Side-chain preferences of a minibinder against an Hcp1-family protein

The target is an Hcp1-family type VI secretion system effector from Acidobacteriaceae, possibly a single domain of it. Its binding site consists mostly of β-strands, with an exposed strand edge beside a largely hydrophobic face. The starting design, an 84-residue minibinder, pairs its second strand with that edge and lays its first helix across the face.

Target sequence: MAVDFFLELDEINGESKDAKHTDQITIQSFSWGARQHTSVSGTGGSGAGRATLADLMVTKEYDASSGPIYKALLLGTHIKTGVLSAVKSGGDGSAFLTISLGELFITSIQIGASNETPTESVTFSYNHIETAYMQQMENGQIQAKAPVIYDLKANQVS

Starting binder sequence: SPDDEDLAAVGDAFVDYARSLVALIDKGGTPEEFDQAAEDFKRTMDQIKKDNPSLDFELEWIRTEDKEAGVIENILFFTARSRQ

Co-folded model of the target and the binder:
């Protein structure tokens, strides 16, 4: 396995035993991108050419985080922060990529049962996103590159 | 290790794509500009994947058109998987 993913959610624990990601949620995959609507009808104002950042979607197996996540969806619980870390499998646990989210809500949960172990797909909305990558230099130092930071609340007009 | 440089390239490509998306959203970019950013990102990641076949990621592109409503929706997702 070349890359491992861990998700740290404020006040929600998973089962990770990784030394630098202890009790974080072990993630099988993540998906992220943009959503764009274009209207071709000629009326102004609605959706034409508008784009937004997509919710973050993750997949995971059932674990200790599942109950609290289901409860947070049902209650509309505000989650203050979430950090998704990508790490080299078998490395020292340092993340080479992080996706940090602020002011999260769980927007959907889907459960797939295609084998003996059920998997869960969970989506998160957020008002703040920061993406950063980190490179370990030849001398052992960690160099953080300039992050991409975006605040959805400050730039949205409804 | 040599893998560290390749993973740094993955991280760099992802952050560059995120930077492009944010810039295009802020300026109200055209569908063609979003398509170009996605194509640039895909080209970079395809080369990294070719050099690193153990990495499991894809770009998924979904375009839906409802001609009666006059709406086109484009969705581009980058998906990365932890591989067993």
């Amino acid at each position: 396995m070349a890359v491992d993913f861990f998700l740290e959610l404020d006040e929600i624990n998973g089962e990770s035993k990784d030394a630098k990601h202890t009790d974080q949620i072990t993630i099988q995959s993540f998906s992220w991108g943009a959503r764009q609507h274009t209207s071709v009808s000629g009326t102004g104002g609605s959706g034409a050419g508008r784009a937004t950042l997509a919710d973050l979607m993750v997949t995971k197996e059932y674990d200790a985080s599942s109950g609290p996540i289901y409860k947070a969806l049902l209650l509309g619980t505000h989650i203050k922060t979430g950090v998704l870390s990508a790490v080299k499998s078998g490395g020292d646990g340092s993340a080479f990529l992080t996706i940090s989210l602020g002011e999260l809500f769980i927007t959907s949960i889907q459960i797939g049962a295609s084998n003996e172990t059920p998997t869960e797909s969970v989506t998160f909305s957020y008002n703040h996103i920061e993406t950063a990558y980190m490179q370990q230099m030849e001398n052992g130092q960690i160099q953080a590159k300039a992050p991409v930071i975006y605040d959805l609340k400050a730039n949205q007009v409804s | 290790s040599p893998d560290d440089e390749d993973l740094a390239a993955v991280g760099d490509a992802f952050v560059d794509y995120a930077r492009s998306l944010v810039a295009l959203i802020d300026k109200g970019g055209t569908p063609e500009e979003f398509d170009q950013a996605a194509e640039d990102f895909k080209r970079t990641m395809d080369q990294i994947k070719k050099d690193n076949p153990s990495l499991d990621f894809e770009l998924e592109w979904i375009r839906t058109e409802d001609k009666e409503a006059g709406v086109i929706e484009n969705i581009l997702f980058f998906t990365a998987r932890s591989r067993q």

All structures and binding changes described here are computed, and none is confirmed by measurement. Each candidate is compared with its parent, the best design up to that point. Mutations are always in the binder.

The first candidate is Glu73Lys+Leu76Ser, in the second strand. Glu73 forms a salt bridge with target Arg35 and a hydrogen bond with target His37, while the Leu76 backbone pairs with target Ala34. The prediction is that binding is essentially unchanged, so the starting design remains the parent. Lys73 exchanges the glutamate's contacts for a backbone bond to target Gln36, and Ser76 stays paired. Main-chain bonding may matter more here than the side chains.

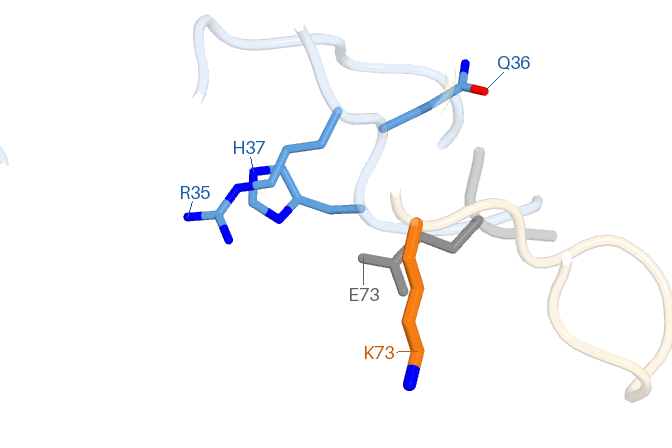
Glu73Lys beside target Arg35, Gln36 and His37, with the old side chain gray, the new one orange and target residues blue. Each close-up shows one of several predicted models, with close polar atoms joined by dashes; the discussion ignores those that don't recur across predictions.

In Ala18Leu+Ile25Val+Ile72Thr+Ala80Glu, helix residues Ala18 and Ile25 initially touch target Trp32 and Ala51 to Leu53, respectively, while strand residues Ile72 and Ala80 pair with target Thr38 and Phe30. The set yields a binder predicted to be equivalent to the parent and is not kept. The pose shifts, pairing Thr72 and Glu80 with target Gln36 and Gln28. Leu18 gains hydrophobic contacts, perhaps offset by repulsion between Glu80 and target Asp4.

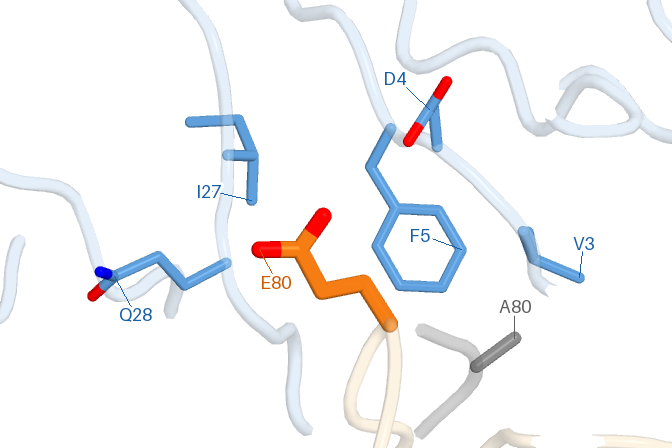
Ala80Glu near target Asp4, Phe5 and Gln28, with the old binder superimposed on the new pose.

Asp12Ala+Val15Ser+Val22Lys+Ser82Ala alters Asp12 and Ser82, which hydrogen-bond to target Tyr133 and Val3, and two helix valines resting on target Thr131 to Tyr133 and on Tyr150. The change seems to hurt predicted binding. Both hydrogen bonds disappear, although Ser15 makes one with target Thr131. Placing polar groups on a hydrophobic face probably adds to the cost.

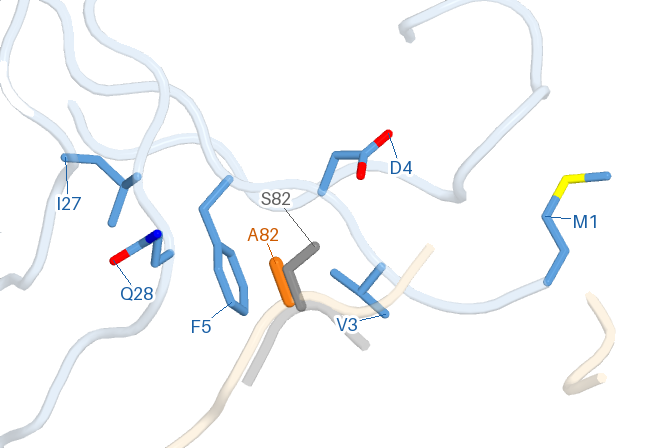
Ser82Ala near target Val3, Phe5 and Gln28.

Asp4Asn+Phe78Leu replaces a helix aspartate salt-bridged to target Lys88 and a strand phenylalanine that lies against target Phe30 and pairs with target Trp32. Together they give a predicted affinity that is greatly improved, and this candidate becomes the parent. Asn4 hydrogen-bonds to target Gln136. The strand pairing, or register, slides by two residues, so that Leu78 pairs with target Phe30 and also touches target Phe5. Binder Ala18 and Phe34 gain packing, suggesting a better overall seating, though neither mutation can be credited alone.

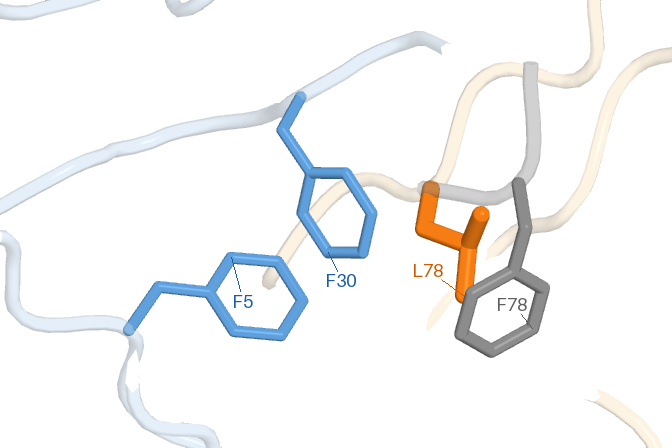
Phe78Leu beside target Phe5 and Phe30, with the old binder superimposed on the new pose.

Asp6Pro+Ala8Leu+Val22Phe+Leu78Tyr changes residues touching, in order, target Met1, Gln135, Tyr150 and the Phe5/Phe30 pair. The expectation is that binding stays about the same, and the parent stands. Phe22 reaches further, to target Trp32, Leu53 and Ile129, and Tyr78 preserves the leucine's contacts. Loss of contact between binder Asp3 and target Lys88, and between binder Arg19 and target Ala146, may cancel the added packing.

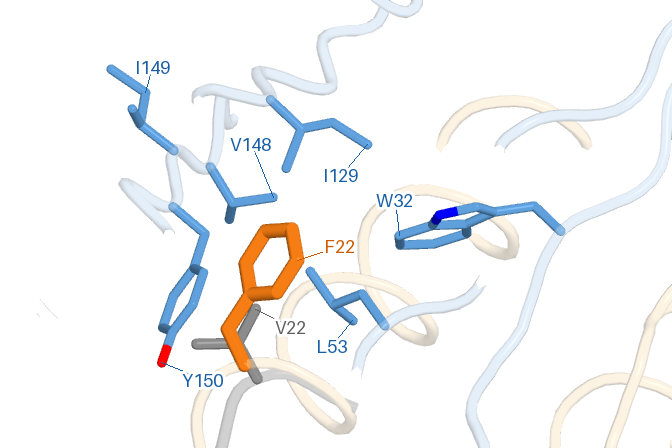
Val22Phe among target Trp32, Leu53, Ile129 and Tyr150.

In Asp6Ala+Thr30Ser+Leu76Phe+Phe77Arg, Asp6 starts against target Met1 and loop residue Thr30 grazes target Gln36. Leu76 pairs with target Trp32, and Phe77 covers target Ser31 and Met57. Applied to the parent, the set yields a much looser binder in the model. Phe76 pairs with target Ala34, as in the original register, Arg77 makes little contact, and binder Asp3 and Leu7 leave target Lys88. The slipped strand is a plausible cause.

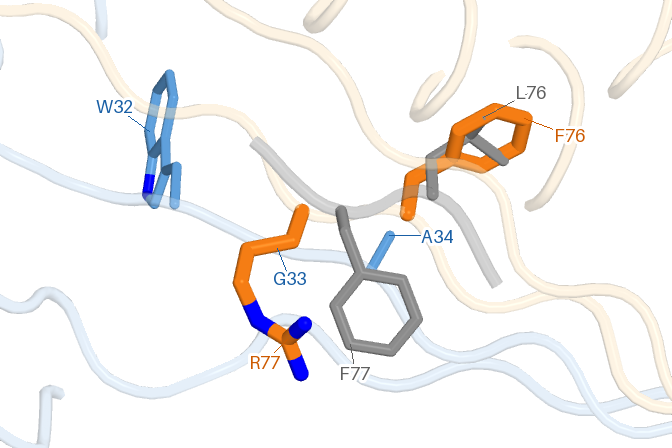
Leu76Phe+Phe77Arg near target Trp32, Gly33 and Ala34, with the old binder superimposed on the new pose.

Asp12Lys+Leu76Phe replaces the aspartate bonded to target Tyr133 and the leucine paired with target Trp32. The change seems to hurt modelled binding severely. Lys12 touches the tyrosine without a hydrogen bond, and Phe76 again pairs with target Ala34 in a shifted pose. The recurrence suggests that Phe76 favors the original register, at least while position 78 is leucine.

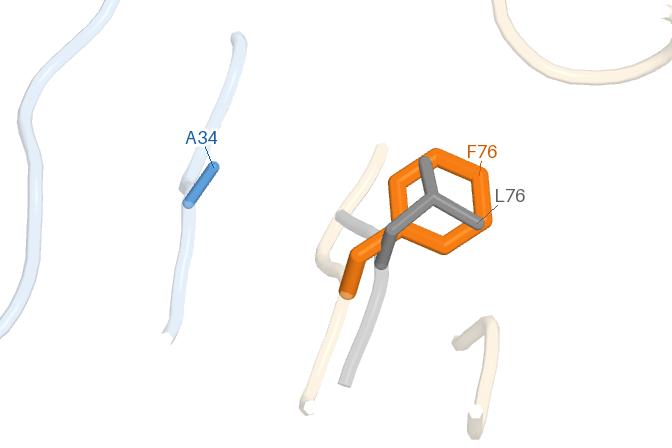
Leu76Phe beside target Ala34, with the old binder superimposed on the new pose.

Asp6Ala+Asp12Lys+Leu76Phe+Leu78Phe involves the aspartates on target Met1 and Tyr133 and the leucines paired with target Trp32 and Phe30. The combination gives a computed affinity that is improved, and all four mutations pass into the new parent. Phe76 and Phe78 retain the leucines' pairing, with Phe78 against target Phe5 and Phe30, while binder Phe57 and Ala80 gain contact with target Val3. Since Asp12Lys+Leu76Phe fares poorly alone, context matters. The restored ring at position 78 may hold the register, but its effect is not separated from that of Asp6Ala.

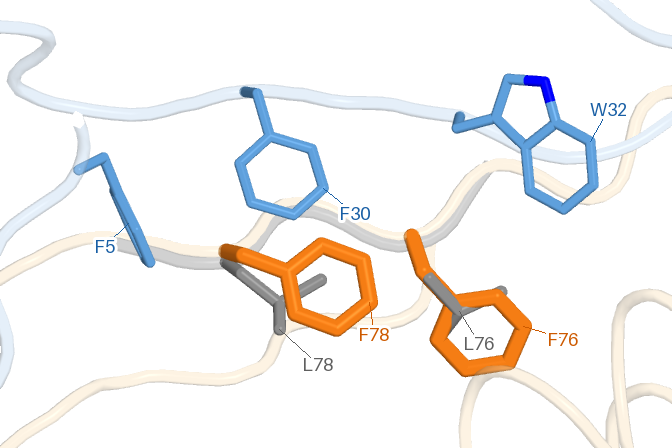
Leu76Phe+Leu78Phe beside target Phe5, Phe30 and Trp32.

In Val10Ile+Ile25Phe+Asp35Lys+Phe57Leu, Val10 initially meets target Phe96 and Ile25 meets target Ala51 to Leu53. Asp35, in the second helix, skims target Gln36, and Phe57, in the first strand, touches target Val3. The prediction is that the set weakens binding. Phe25 adds target Tyr150 and Leu57 moves to target Phe5, but target Val3 loses its packing with binder positions 57 and 80. These contacts do not clearly explain the decline.

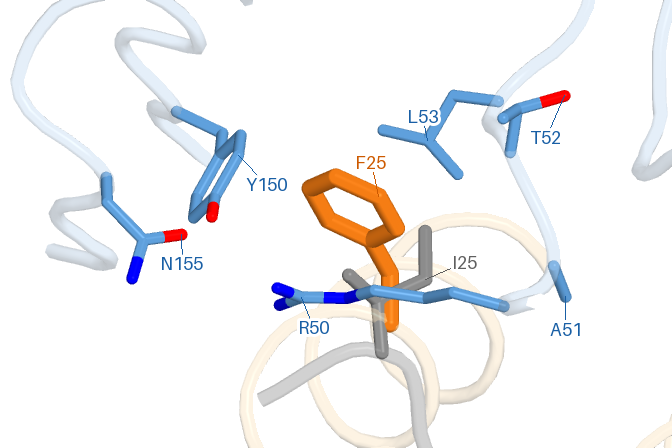
Ile25Phe near target Ala51, Thr52, Leu53 and Tyr150.

Val15Leu+Phe77Trp enlarges the valine on target Thr131 to Tyr133 and the phenylalanine on target Ser31 and Met57. The pair yields a binder predicted to be far looser. The pose moves, taking Leu15 to target Val148 and Trp77 toward target Gly33 and Ala54, and binder Asn4 loses its bond to target Gln136. One or both side chains may be too bulky for the parent's arrangement.

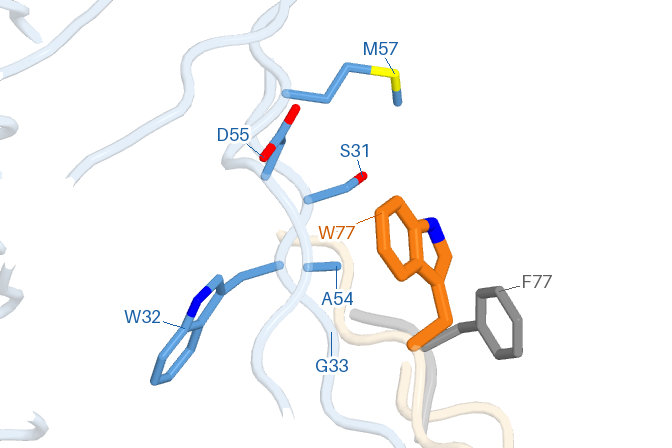
Phe77Trp near target Ser31, Trp32, Ala54 and Met57, with the old binder superimposed on the new pose.

Ala23Glu+Lys49Met+Phe77Arg+Arg81Pro changes three residues without stable target contacts, along with Phe77 on target Ser31 and Met57. The change seems to do little to predicted binding and is not retained. Pro81 touches target Ala2, while Arg77 lies against target Ser29 and hydrogen-bonds to target Ser31. These serines apparently let a polar contact substitute for aromatic packing.

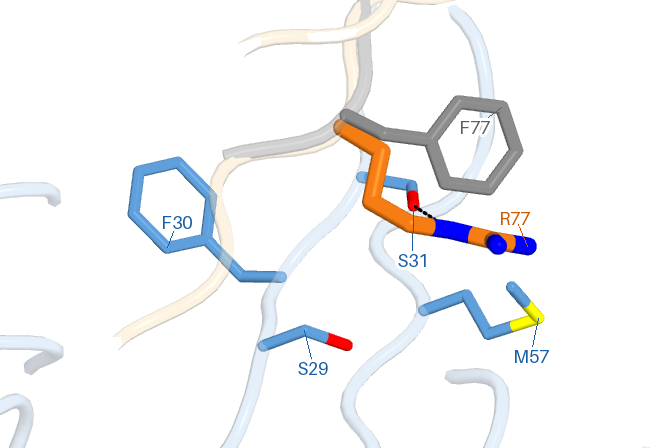
Phe77Arg beside target Ser29, Ser31 and Met57.

In Asp3Asn+Asp26Asn+Ser54Asn+Phe77Tyr, Asp3 begins salt-bridged to target Lys88, Asp26 grazes target Asn155, loop residue Ser54 bonds to the backbone of target Met1, and Phe77 covers target Ser31 and Met57. The set gives a predicted affinity that is conserved, leaving the parent in place. Asn54 and Tyr77 preserve their predecessors' contacts. Asn3 loses the salt bridge, which therefore appears dispensable here.

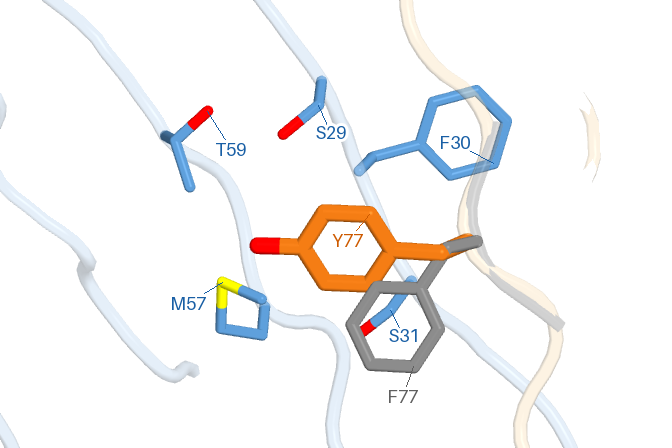
Phe77Tyr beside target Ser31 and Met57.

Leu55Tyr+Val71Ser alters a loop leucine resting on target Met1 and a strand valine resting on target Arg35. The expectation is that binding weakens sharply. Both new residues make only glancing contacts, and in the shifted pose binder Val10 leaves target Phe96 while binder Phe14 leaves target Phe30 and Leu97. The original aliphatic residues may brace opposite ends of the interface, and valine also suits a strand better than serine does.

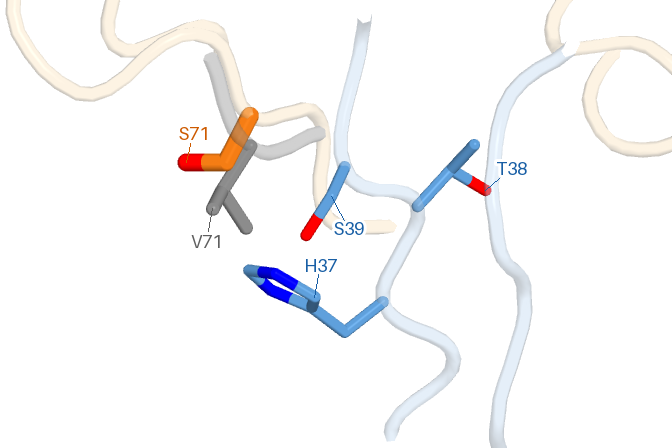
Val71Ser near target His37, Thr38 and Ser39, with the old binder superimposed on the new pose.

Phe57Leu+Phe76His replaces the ring on target Val3 and the residue paired with target Trp32. It yields a binder modelled as equivalent to the parent, which is retained. Leu57 moves to target Phe5, and His76 keeps the backbone pairing, probably that position's main contribution. The tolerance of Phe57Leu here hints that its companions contribute to the decline in the earlier candidate containing it.

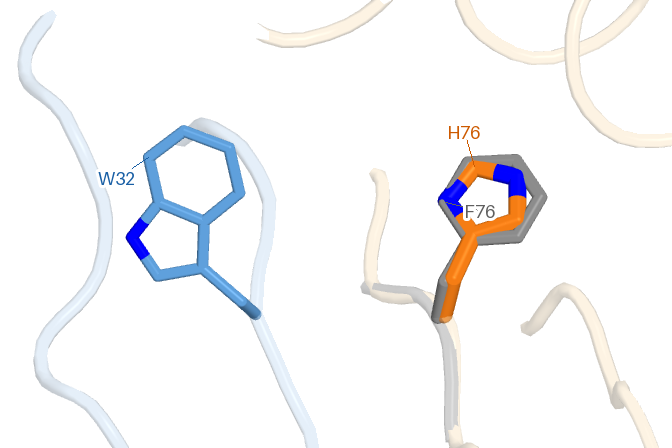
Phe76His beside target Trp32.

Asp3Lys+Val15Ser+Ile25Val+Ser54Trp affects, in order, the salt bridge to target Lys88, packing on target Thr131 to Tyr133 and Ala51 to Leu53, and a backbone bond to target Met1. The change seems to hurt computed binding. The pose shifts, and although Val25 keeps its contacts, Ser15 retains only target Tyr133 and Trp54 loses the backbone bond. Reduced packing and repulsion between Lys3 and target Lys88 are both plausible causes.

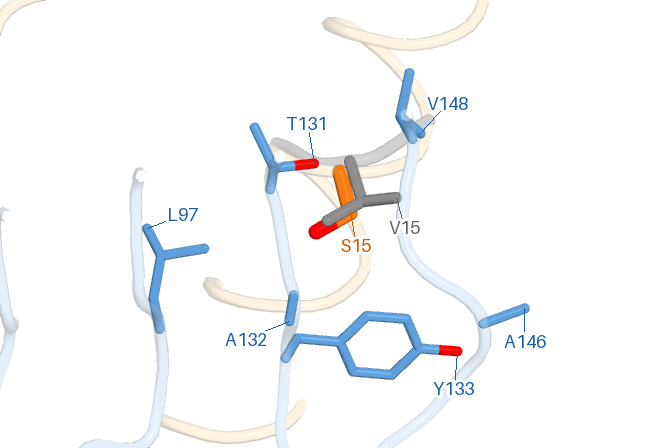
Val15Ser near target Thr131, Ala132 and Tyr133.

Asp26Gln+Phe77Arg changes the aspartate at the fringe of target Asn155 and the ring on target Ser31 and Met57. The pair gives an expected affinity that is conserved, and it is not carried forward. Gln26 reaches target Tyr150, and Arg77 again engages target Ser29 and Ser31, supporting the inference that this position accepts a polar partner.

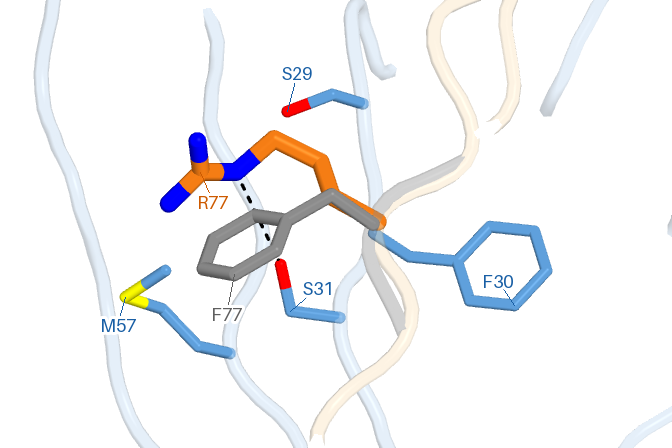
Phe77Arg near target Ser29, Phe30, Ser31 and Met57.

In Leu7Phe+Phe14Gln+Leu21Ile+Gly70Leu, Leu7 initially touches target Met1, Lys88 and Phe96, and Phe14 sits among target Phe30, Trp32, Leu97, Ile99 and Thr131. Leu21 covers target Trp32 to Ala34 and Leu53, and Gly70 bonds to target Thr38. The prediction is that binding is about unchanged, so the parent stays. Gln14 keeps only target Leu97, but Phe7 adds target Val3 and binder Tyr17 meets target Trp32, which may compensate for the lost ring.

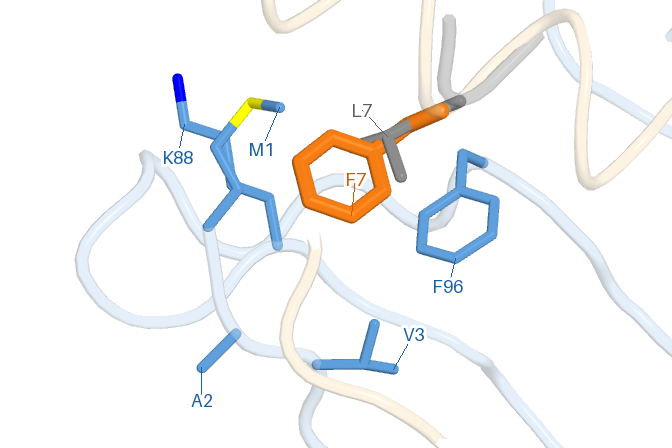
Leu7Phe among target Met1, Val3, Lys88 and Phe96.

Asn74Gln+Ala80Pro changes strand residues whose backbones pair with target Ala34 and Gln28. It yields a binder predicted to match the parent and is not adopted. Gln74 stays paired, whereas Pro80, lacking an amide hydrogen, loses its bond but still touches target Val3 and Phe5. Pairing at this end of the strand seems expendable.

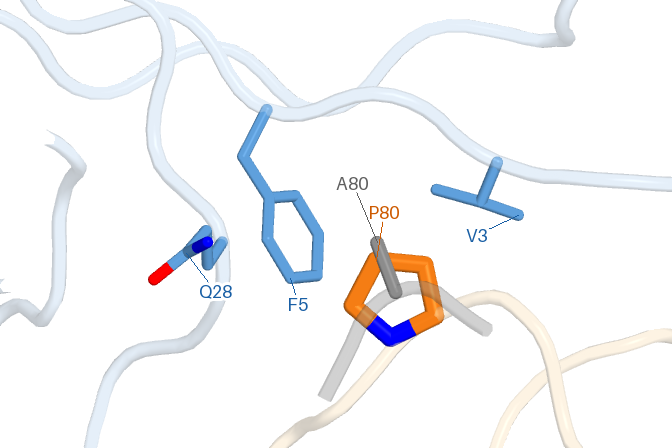
Ala80Pro beside target Val3, Phe5 and Gln28.

The best design overall is the eighth candidate, which is predicted to bind far better than the start. It differs from the start by Asp4Asn+Asp6Ala+Asp12Lys+Leu76Phe, position 78 having returned to phenylalanine.

Final binder sequence: SPDNEALAAVGKAFVDYARSLVALIDKGGTPEEFDQAAEDFKRTMDQIKKDNPSLDFELEWIRTEDKEAGVIENIFFFTARSRQ

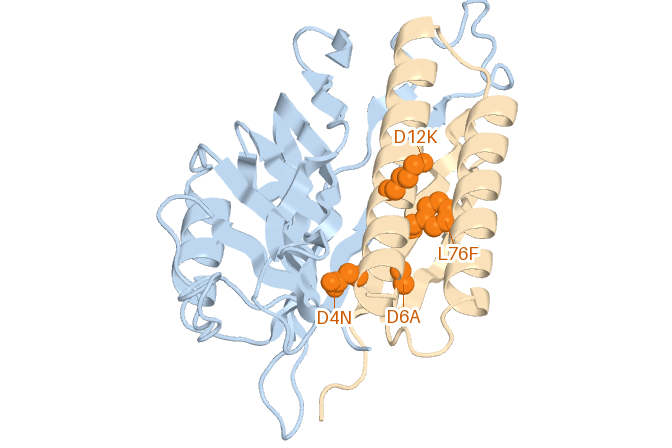
The final complex, with the target pale blue, the binder pale orange and side chains that differ from the start shown as orange spheres.

Against this target, the predictions favor a strand whose positions 72, 74, 76 and 78 pair with target Gln36, Ala34, Trp32 and Phe30. Position 78 suits a large hydrophobic side chain against target Phe5 and Phe30, and Phe76 is favorable only in designs that also carry Phe78 and Ala6. Position 77 accepts phenylalanine, tyrosine or arginine when the register holds. Along the helix, the favored design has mainly hydrophobic residues at positions 7, 10, 14, 15, 18, 21, 22 and 25, with Asn4 bonding to target Gln136. Several of these tolerate substitution, but every candidate replacing Val15 is predicted to bind less well.

The predictions disfavor combinations that enlarge positions 15 and 77 together, strip the helix of packing and hydrogen bonds, or replace both Leu55 and Val71. Because every candidate carries several mutations, these assignments remain inferences. The largest predicted losses all accompany a displaced pose, so preserving the joint seating of strand and helix appears more valuable than adding contacts at any one position.